# Side-chain swaps in a nanobody against a DUF4160 protein

A phenylalanine on a strand of the target lay in the middle of the binding site, with a loop tyrosine next to it and a helical surface nearby. The target was a DUF4160 domain-containing protein from Bacteroidota, and the binder was a 124-residue nanobody (VHH).

Target sequence: MPEIFRFYGFSFFFYSREHEPIHVHVEGAEGFAKYNYDGNDFVLAISKGLKNNELKKIKFVIDENKDIIISRWKAYFED

Starting nanobody: EVQLLESGGGEVQPGGSLRLSCAASGFTVERAFMSWYRQAPGKQREWVSIIIQFFPPQYAESVKGRFTISRDNAKNTLYLQMSSLRAEDTAVYYCARAQLAEGPRDGDYYAPYWGQGTLVTVKP

A model of the two together, with the target as the first chain:
Amino acid sequence: MPEIFRFYGFSFFFYSREHEPIHVHVEGAEGFAKYNYDGNDFVLAISKGLKNNELKKIKFVIDENKDIIISRWKAYFED
Amino acid sequence: EVQLLESGGGEVQPGGSLRLSCAASGFTVERAFMSWYRQAPGKQREWVSIIIQFFPPQYAESVKGRFTISRDNAKNTLYLQMSSLRAEDTAVYYCARAQLAEGPRDGDYYAPYWGQGTLVTVKP
């Protein structure tokens, strides 16, 4: 799994699913989340074990680092 | 257009204090990863501090306990309060908007946007 970065105990990474839309998985000690990119924004698709304030913090981190997430997706999955 | 304008630099005696300001435009400091860097003559630029909404501020070990980063969201302005200044703190101080650096280290940063810098000189 290509890990992009880590922040405050959360791992932000991709699964190797070459035909899926741009997405990011987030995994922490208590749970996980997946956010899908709709062409404009990363939108929460699924979560388990994370509180609403944790999801808000994760969304904030994704939004402020959108450029590197999209860039790394393209580097891993687009020739 | 992202703009960052530093001010408040100057000459100070050892043990003195200065407050640096950074007026931002083109984005909202509240929602950004806001940081200070510095570059001493002949040395590489080094990270000083970062403030991020929802997270505690972080500091380089060399300034911890002496420097305080803060922001005023209503004024869209970032601050660095420096106290107990030492000769080794002499540098050009840069306000920066940062992003997370790729890699396995928790909370590693790089800064694609910089201000022009403000010079702080601490007399020996």
């Amino acid at each position: 799994m290509p890990e992009i970065f880590r922040f405050y105990g959360f791992s932000f990474f991709f699964y190797s699913r070459e035909h899926e839309p741009i997405h990011v998985h987030v995994e922490g000690a208590e749970g996980f989340a997946k956010y899908n990119y709709d062409g404009n924004d990363f939108v929460l698709a699924i979560s388990k074990g994370l509180k609403n304030n944790e999801l808000k913090k994760i969304k904030f981190v994704i939004d402020e680092n959108k450029d590197i997430i999209i860039s790394r997706w393209k580097a891993y999955f687009e020739d | 257009e992202v703009q960052l304008l530093e001010s408040g630099g100057g000459e100070v005696q050892p043990g003195g204090s200065l407050r640096l300001s950074c007026a931002a435009s083109g984005f909202t400091v509240e929602r950004a990863f806001m940081s200070w860097y510095r570059q001493a003559p002949g040395k590489q630029r080094e990270w000083v501090s970062i403030i991020i909404q929802f997270f505690p501020p972080q500091y380089a070990e060399s300034v911890k306990g002496r420097f305080t980063i803060s922001r005023d969201n209503a004024k869209n302005t970032l601050y660095l309060q420096m106290s107990s200044l030492r000769a080794e703190d002499t540098a050009v101080y840069y306000c920066a908007r940062a992003q997370l650096a790729e890699g396995p280290r928790d909370g590693d940063y790089y800064a694609p946007y910089w201000g022009q810098g403000t010079l702080v000189t601490v007399k020996p």

Numbering runs sequentially along each chain and follows no antibody scheme. At the start, the nanobody's CDR2 and CDR3 loops met over that phenylalanine, target Phe7, while CDR1 lay against the helix at target Phe60. Nothing was measured in a lab: every structure and outcome was a computed prediction.

## 1. L100P

L100P, in CDR3, was predicted to destabilize the complex severely. Leu100 had rested against target Phe5, Phe7 and Asn65, with a backbone hydrogen bond to Asn65. The new design could not be placed reliably, so its contacts were unknown. Proline restricts the backbone and, in this sequence, may have unsettled the loop.

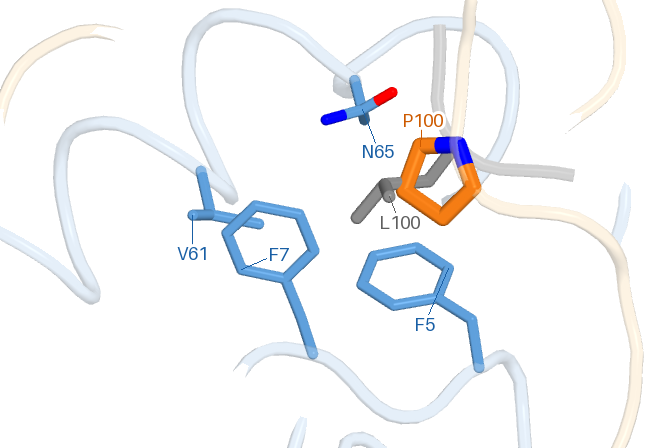
L100P, with the old side chain in gray, the new one in orange, and target Phe5, Phe7, Val61 and Asn65 in blue. Each close-up shows one of several predicted models, with close polar atoms joined by dashes; the text counts only contacts that most of the models share.

## 2. R31K/I52V/L100P

R31K/I52V/L100P came out behind the starting design in the prediction. Arg31 in CDR1 had touched target Phe60 and formed a salt bridge with Asp63, while Ile52 in CDR2 had contacted target Phe7 and Phe60. No dependable binding geometry emerged to show what each swap did.

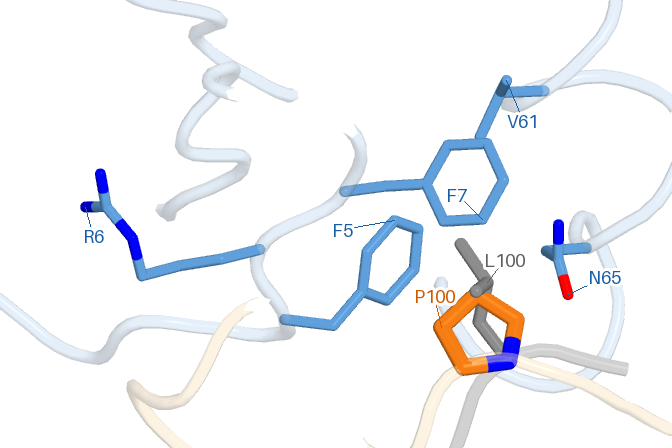
L100P beside target Phe5, Arg6, Phe7, Val61 and Asn65.

## 3. E102A

E102A left predicted affinity about unchanged. Glu102 in CDR3 had formed a salt bridge with target Arg72, and alanine gave up the charge pair while staying in contact. The bridge probably added little, as is common when water competes for charged groups. The starting design remained the running best.

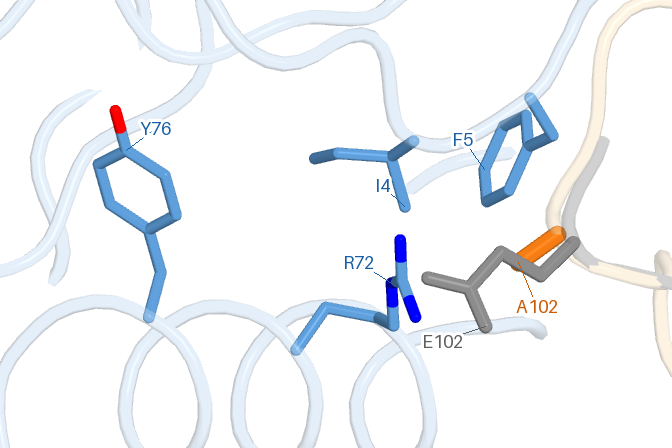
E102A with target Ile4, Phe5, Arg72 and Tyr76.

## 4. I52V/Q58R/L100P

With I52V/Q58R/L100P the modelled interface improved, and this design became the running best. Val52 kept the contacts with target Phe7 and Phe60. In CDR2, Arg58 lay against target Tyr8, to which glutamine had hydrogen-bonded. Pro100 touched the same target residues as leucine, without the backbone hydrogen bond.

CDR1 also shifted. Arg31 lost its bridge to target Asp63 and met Glu64, while the binder's Phe33 moved from target Phe60 and Glu64 to Phe7 and Val61. Proline's effect evidently depended on the surrounding sequence. Q58R was the only swap not seen earlier, but it was never isolated and could not take the credit alone.

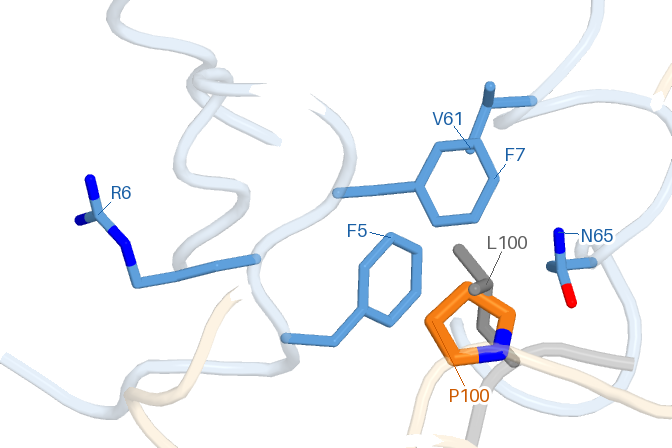
L100P among target Phe5, Arg6, Phe7, Val61 and Asn65.

## 5. A98V

A98V was predicted to stabilize the complex and was carried forward. Neither alanine nor valine at this CDR3 position made a lasting contact with the target, so contacts did not explain the gain. The branched side chain may have braced the base of the loop.

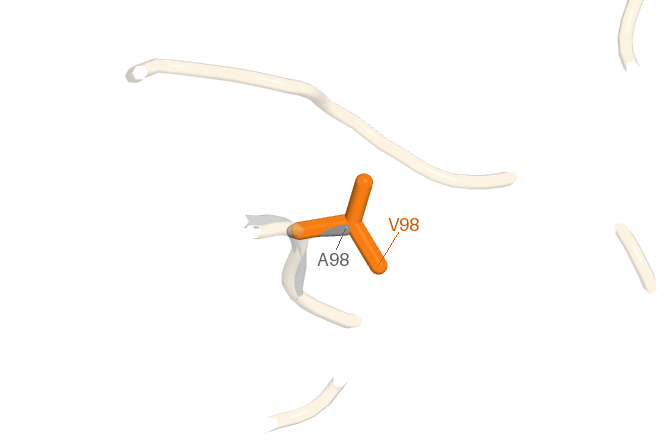
A98V, with no target residue near enough to draw.

## 6. R105K

R105K came out level with the running best in the prediction and was not kept. Arginine and lysine at this CDR3 position both only grazed target Arg6, so the swap preserved the charge and had little packing to disturb.

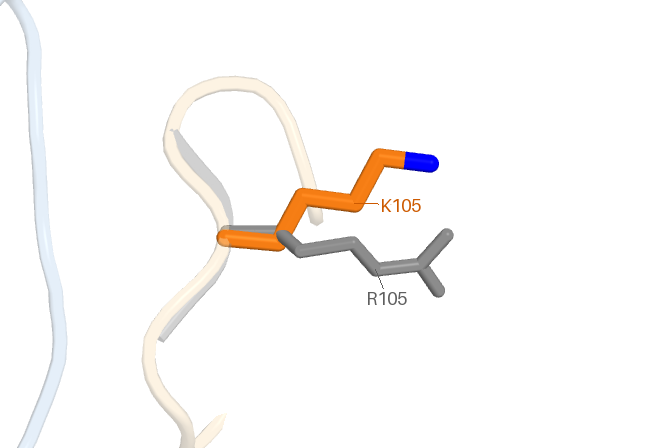
R105K, with no target residue within drawing range.

## 7. F54E/F55M/R105E

Predicted affinity decreased sharply with F54E/F55M/R105E. In CDR2, Phe54 had leaned on target Lys56 and Phe60, and Phe55 had nestled among target Phe7, Tyr8, Lys57 and Val61. The design had no trustworthy placement. Removing aromatic rings from a largely nonpolar patch was a plausible cause, although the charge reversal at binder position 105 could not be excluded.

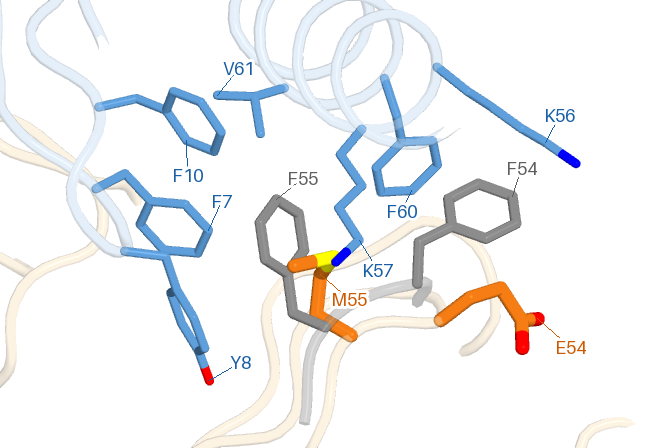
F55M and F54E, overlaid on the earlier design's pose, near target Phe7, Tyr8, Lys56, Lys57, Phe60 and Val61.

## 8. V29F/D108T/P112L

V29F/D108T/P112L was predicted to bind better and became the running best. Position 29 in CDR1 and positions 108 and 112 in CDR3 had no persistent target contact before or after. Elsewhere, Val52 let go of target Phe60, Phe54 left target Lys56, and Pro104 lost a backbone hydrogen bond to target Arg6. These losses did not account for the gain, which may have come from changes in loop shape or support.

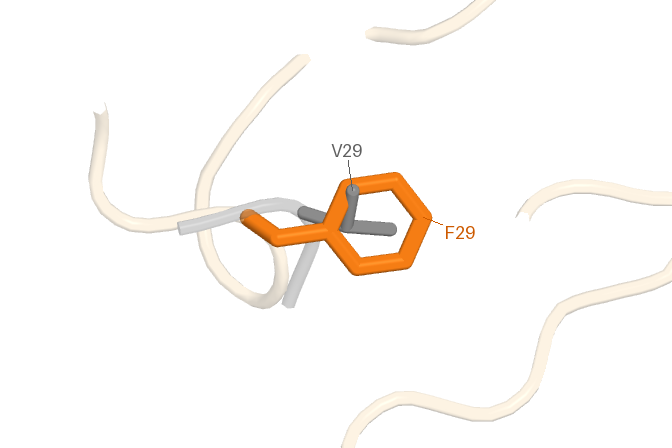
V29F, with no target residue close enough to show.

## 9. F33T

The modelled interface deteriorated with F33T. In the running best, Phe33 reached target Phe7, Val61 and Glu64, spanning strand and helix, whereas threonine held no stable contact. The binder's Phe55 also lost target Phe7, although Val52 picked up target Tyr8. A small polar side chain was probably unable to fill the space the ring had occupied.

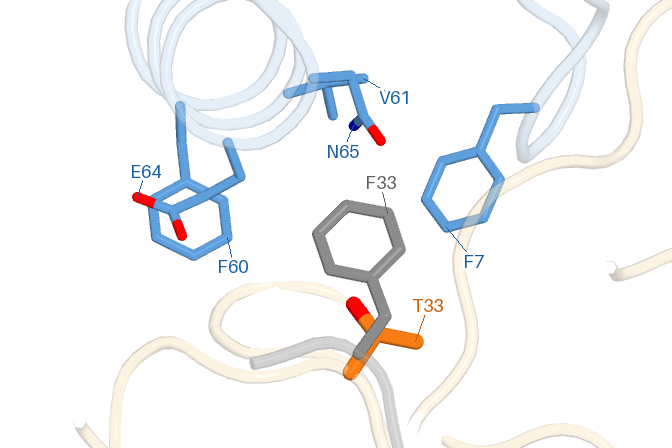
F33T facing target Phe7, Phe60, Val61, Glu64 and Asn65.

## 10. P56T/R58N/Y109H

P56T/R58N/Y109H was predicted to bind worse. In CDR2, Thr56 retained proline's backbone hydrogen bond to target Tyr8 but not its packing, and Asn58 scarcely reached that tyrosine. In CDR3, His109 only brushed target Phe7, where Tyr109 had rested.

The binder's Asp106 also stopped packing against target Arg6. New contacts from Ile50, Val52 and Phe54, to target Phe7, Phe60 and Lys56 respectively, did not compensate. Looser packing at the swapped positions was a likely cause.

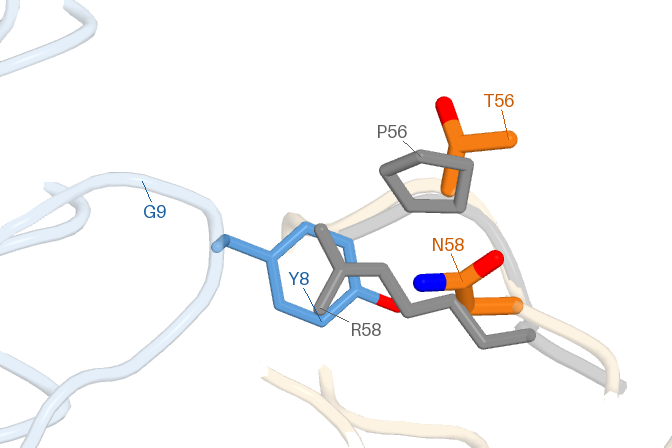
P56T and R58N next to target Tyr8 and Gly9.

## 11. F33M/F55Y/D106V

F33M/F55Y/D106V came out far behind in the prediction. Met33 held on to target Phe7 alone. Tyr55 kept phenylalanine's contacts and added a hydrogen bond to the backbone of target Lys57. Asp106 in CDR3 had lain along target Arg6, Phe7 and Tyr8 and hydrogen-bonded to the backbone of Tyr8 and Gly9, all of which valine lost.

Nearby, Glu102 lost its packing against target Arg72, and Gly103 its backbone bond to target Ile4. This suggested that CDR3 had loosened, though the swaps were not tested separately.

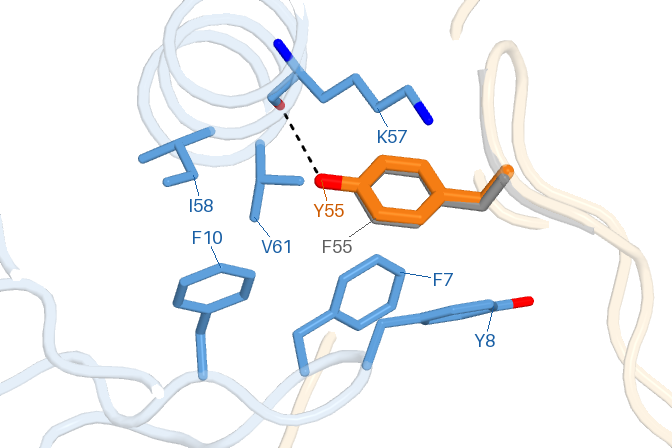
F55Y surrounded by target Phe7, Tyr8, Phe10, Lys57, Ile58 and Val61.

## 12. E102Y

E102Y made no appreciable difference to predicted affinity and was not adopted. Tyrosine lay against target Ile4 and Arg72, in place of glutamate's salt bridge to Arg72. Together with E102A, this suggested that the position needed neither a negative charge nor a particular size.

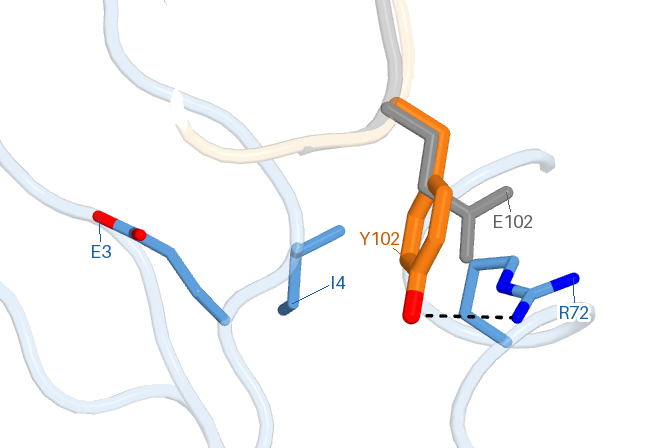
E102Y alongside target Glu3, Ile4 and Arg72.

## 13. R31G/R58F/G103S

R31G/R58F/G103S was predicted to destabilize the complex greatly. In the running best, Arg31 touched target Phe60 and formed a salt bridge with Glu64, Arg58 covered target Tyr8, and Gly103 paired backbone to backbone with target Ile4. The new design's position on the target was uncertain. Glycine at 31 removed the bridging side chain, and serine at 103 may have disfavored a backbone shape open to glycine, but no single cause was established.

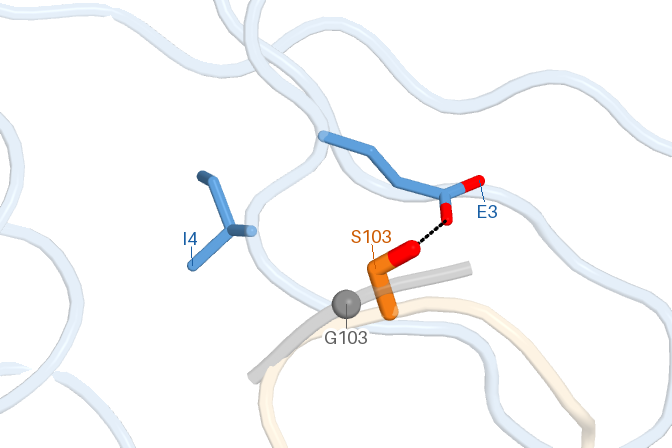
G103S near target Glu3 and Ile4.

## 14. I50V/F54I/Y109L

The modelled interface deteriorated markedly with I50V/F54I/Y109L. In CDR2, Val50 lost a faint contact with target Phe7, while Ile54 touched target Lys56 and Lys57 as well as Phe60. Leu109 hardly reached target Phe7.

Val52 regained target Phe60, and Gly107 formed a backbone bond to target Arg6, so added contacts were no guarantee of a better prediction. As in design 10, thinner coverage of target Phe7 by binder position 109 may have contributed.

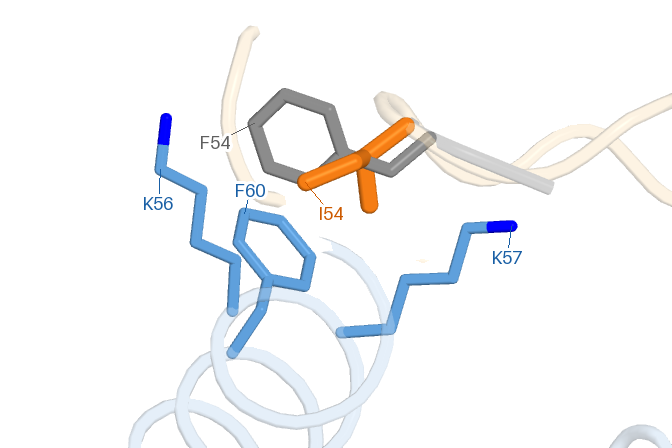
F54I against target Lys56, Lys57 and Phe60.

## 15. P104K

P104K was predicted to bind about as well as the running best, which stayed in place. Pro104 in CDR3 had skimmed target Glu3 and Arg6. Lysine settled against Glu3 but formed no salt bridge despite the opposite charges, and the contact apparently brought no net benefit.

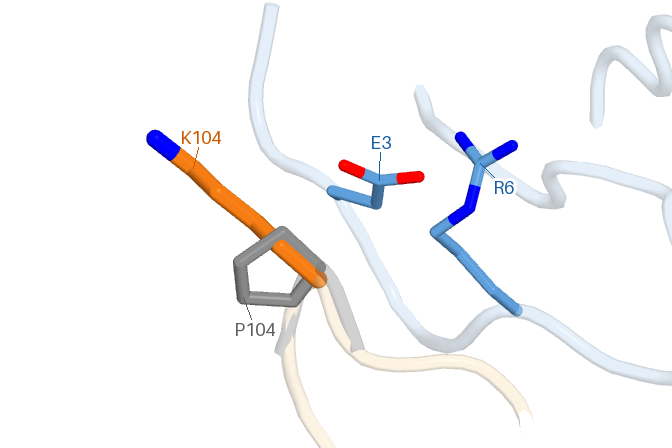
P104K with target Glu3 and Arg6.

## 16. F33M/V52Y/F55M

With F33M/V52Y/F55M, predicted affinity decreased steeply. The binder's Phe33, Val52 and Phe55 had all converged on target Phe7, and no reliable arrangement was found for their replacements. Flexible methionines may have been poor substitutes for flat rings, and tyrosine may have crowded the space that valine fitted.

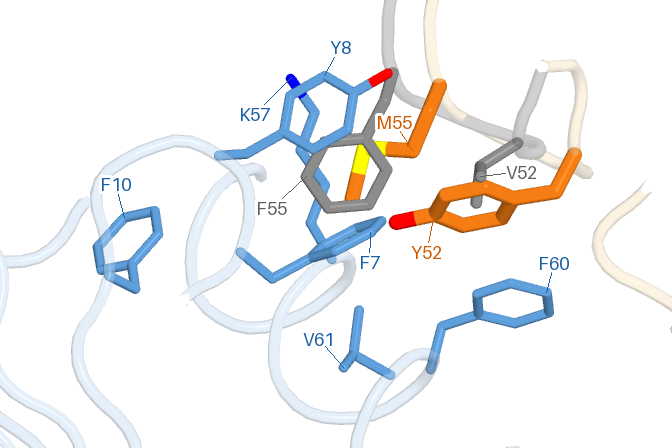
F55M and V52Y, superimposed on the earlier design's pose, with target Phe7, Tyr8, Phe10, Lys57, Phe60 and Val61.

## 17. F55L/P56S/R58W

F55L/P56S/R58W was predicted to bind much worse. Each of the original CDR2 residues had pressed against target Tyr8, with Phe55 also reaching target Phe7, Lys57 and Val61. The modelled complex was too uncertain to reveal new contacts. Smaller side chains at 55 and 56 and a bulky one at 58 may together have spoiled the fit around the tyrosine.

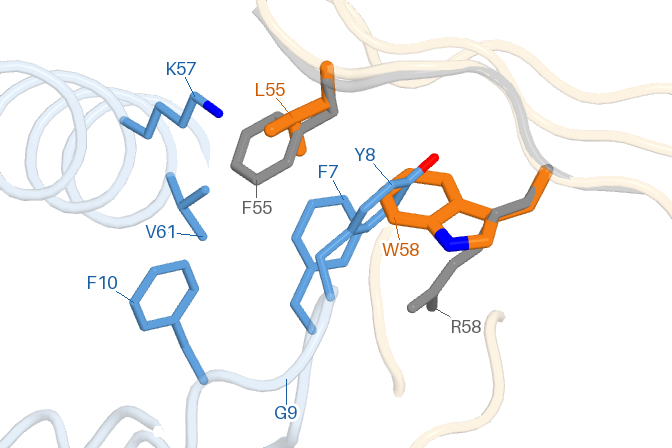
F55L and R58W, laid onto the earlier design's pose, near target Phe7, Tyr8, Gly9, Phe10, Lys57 and Val61.

## The final design

Design 8 was the best overall, carrying V29F/I52V/Q58R/A98V/L100P/D108T/P112L. It came out far ahead of the starting nanobody in the prediction, and its interface was modelled with confidence.

Final sequence: EVQLLESGGGEVQPGGSLRLSCAASGFTFERAFMSWYRQAPGKQREWVSIIVQFFPPRYAESVKGRFTISRDNAKNTLYLQMSSLRAEDTAVYYCARVQPAEGPRDGTYYALYWGQGTLVTVKP

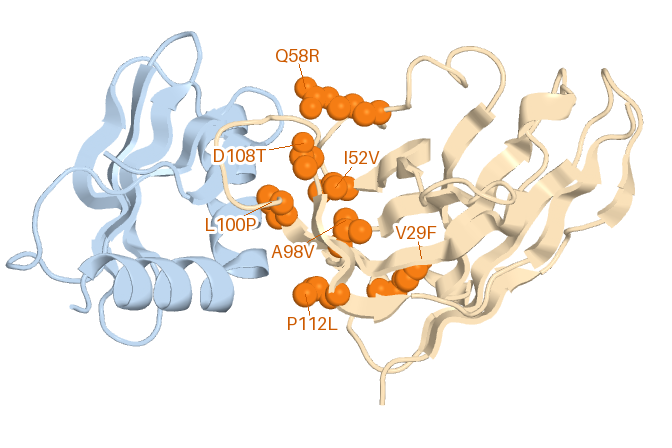
The whole final complex, with the target in pale blue, the binder in pale orange and side chains that differ from the start as orange spheres.

## What this target wants from a binder

The predictions favored close, largely nonpolar packing around target Phe7 and Tyr8. The binder's Phe33, Val52, Phe55, Pro100 and Tyr109 surrounded the phenylalanine, while its Phe55, Pro56 and Arg58 covered the tyrosine. Binder Arg31, Gln53 and Phe54 rested on target Phe60. The case for a large side chain was most direct at position 33, where a lone swap to threonine lowered predicted affinity. Support for the rings at 54, 55 and 109 came only from combined swaps.

The favored designs also kept polar links to the target's backbone, through the hydrogen-bonding Asp106 and the main chain of Gly103. Binder positions 102, 104 and 105 tolerated the single swaps tried, and the salt bridge to target Arg72 appeared dispensable. Predicted gains also arose away from direct contacts, from Val98 and from Phe29, Thr108 and Leu112 as a group.

The predictions argued against stripping aromatic side chains from the central patch, loosening the packing at target Tyr8, or combining swaps that disturb CDR3's hydrogen bonds to the target backbone. Proline at 100 was favored only in the company of Val52 and Arg58, so those swaps are best carried together.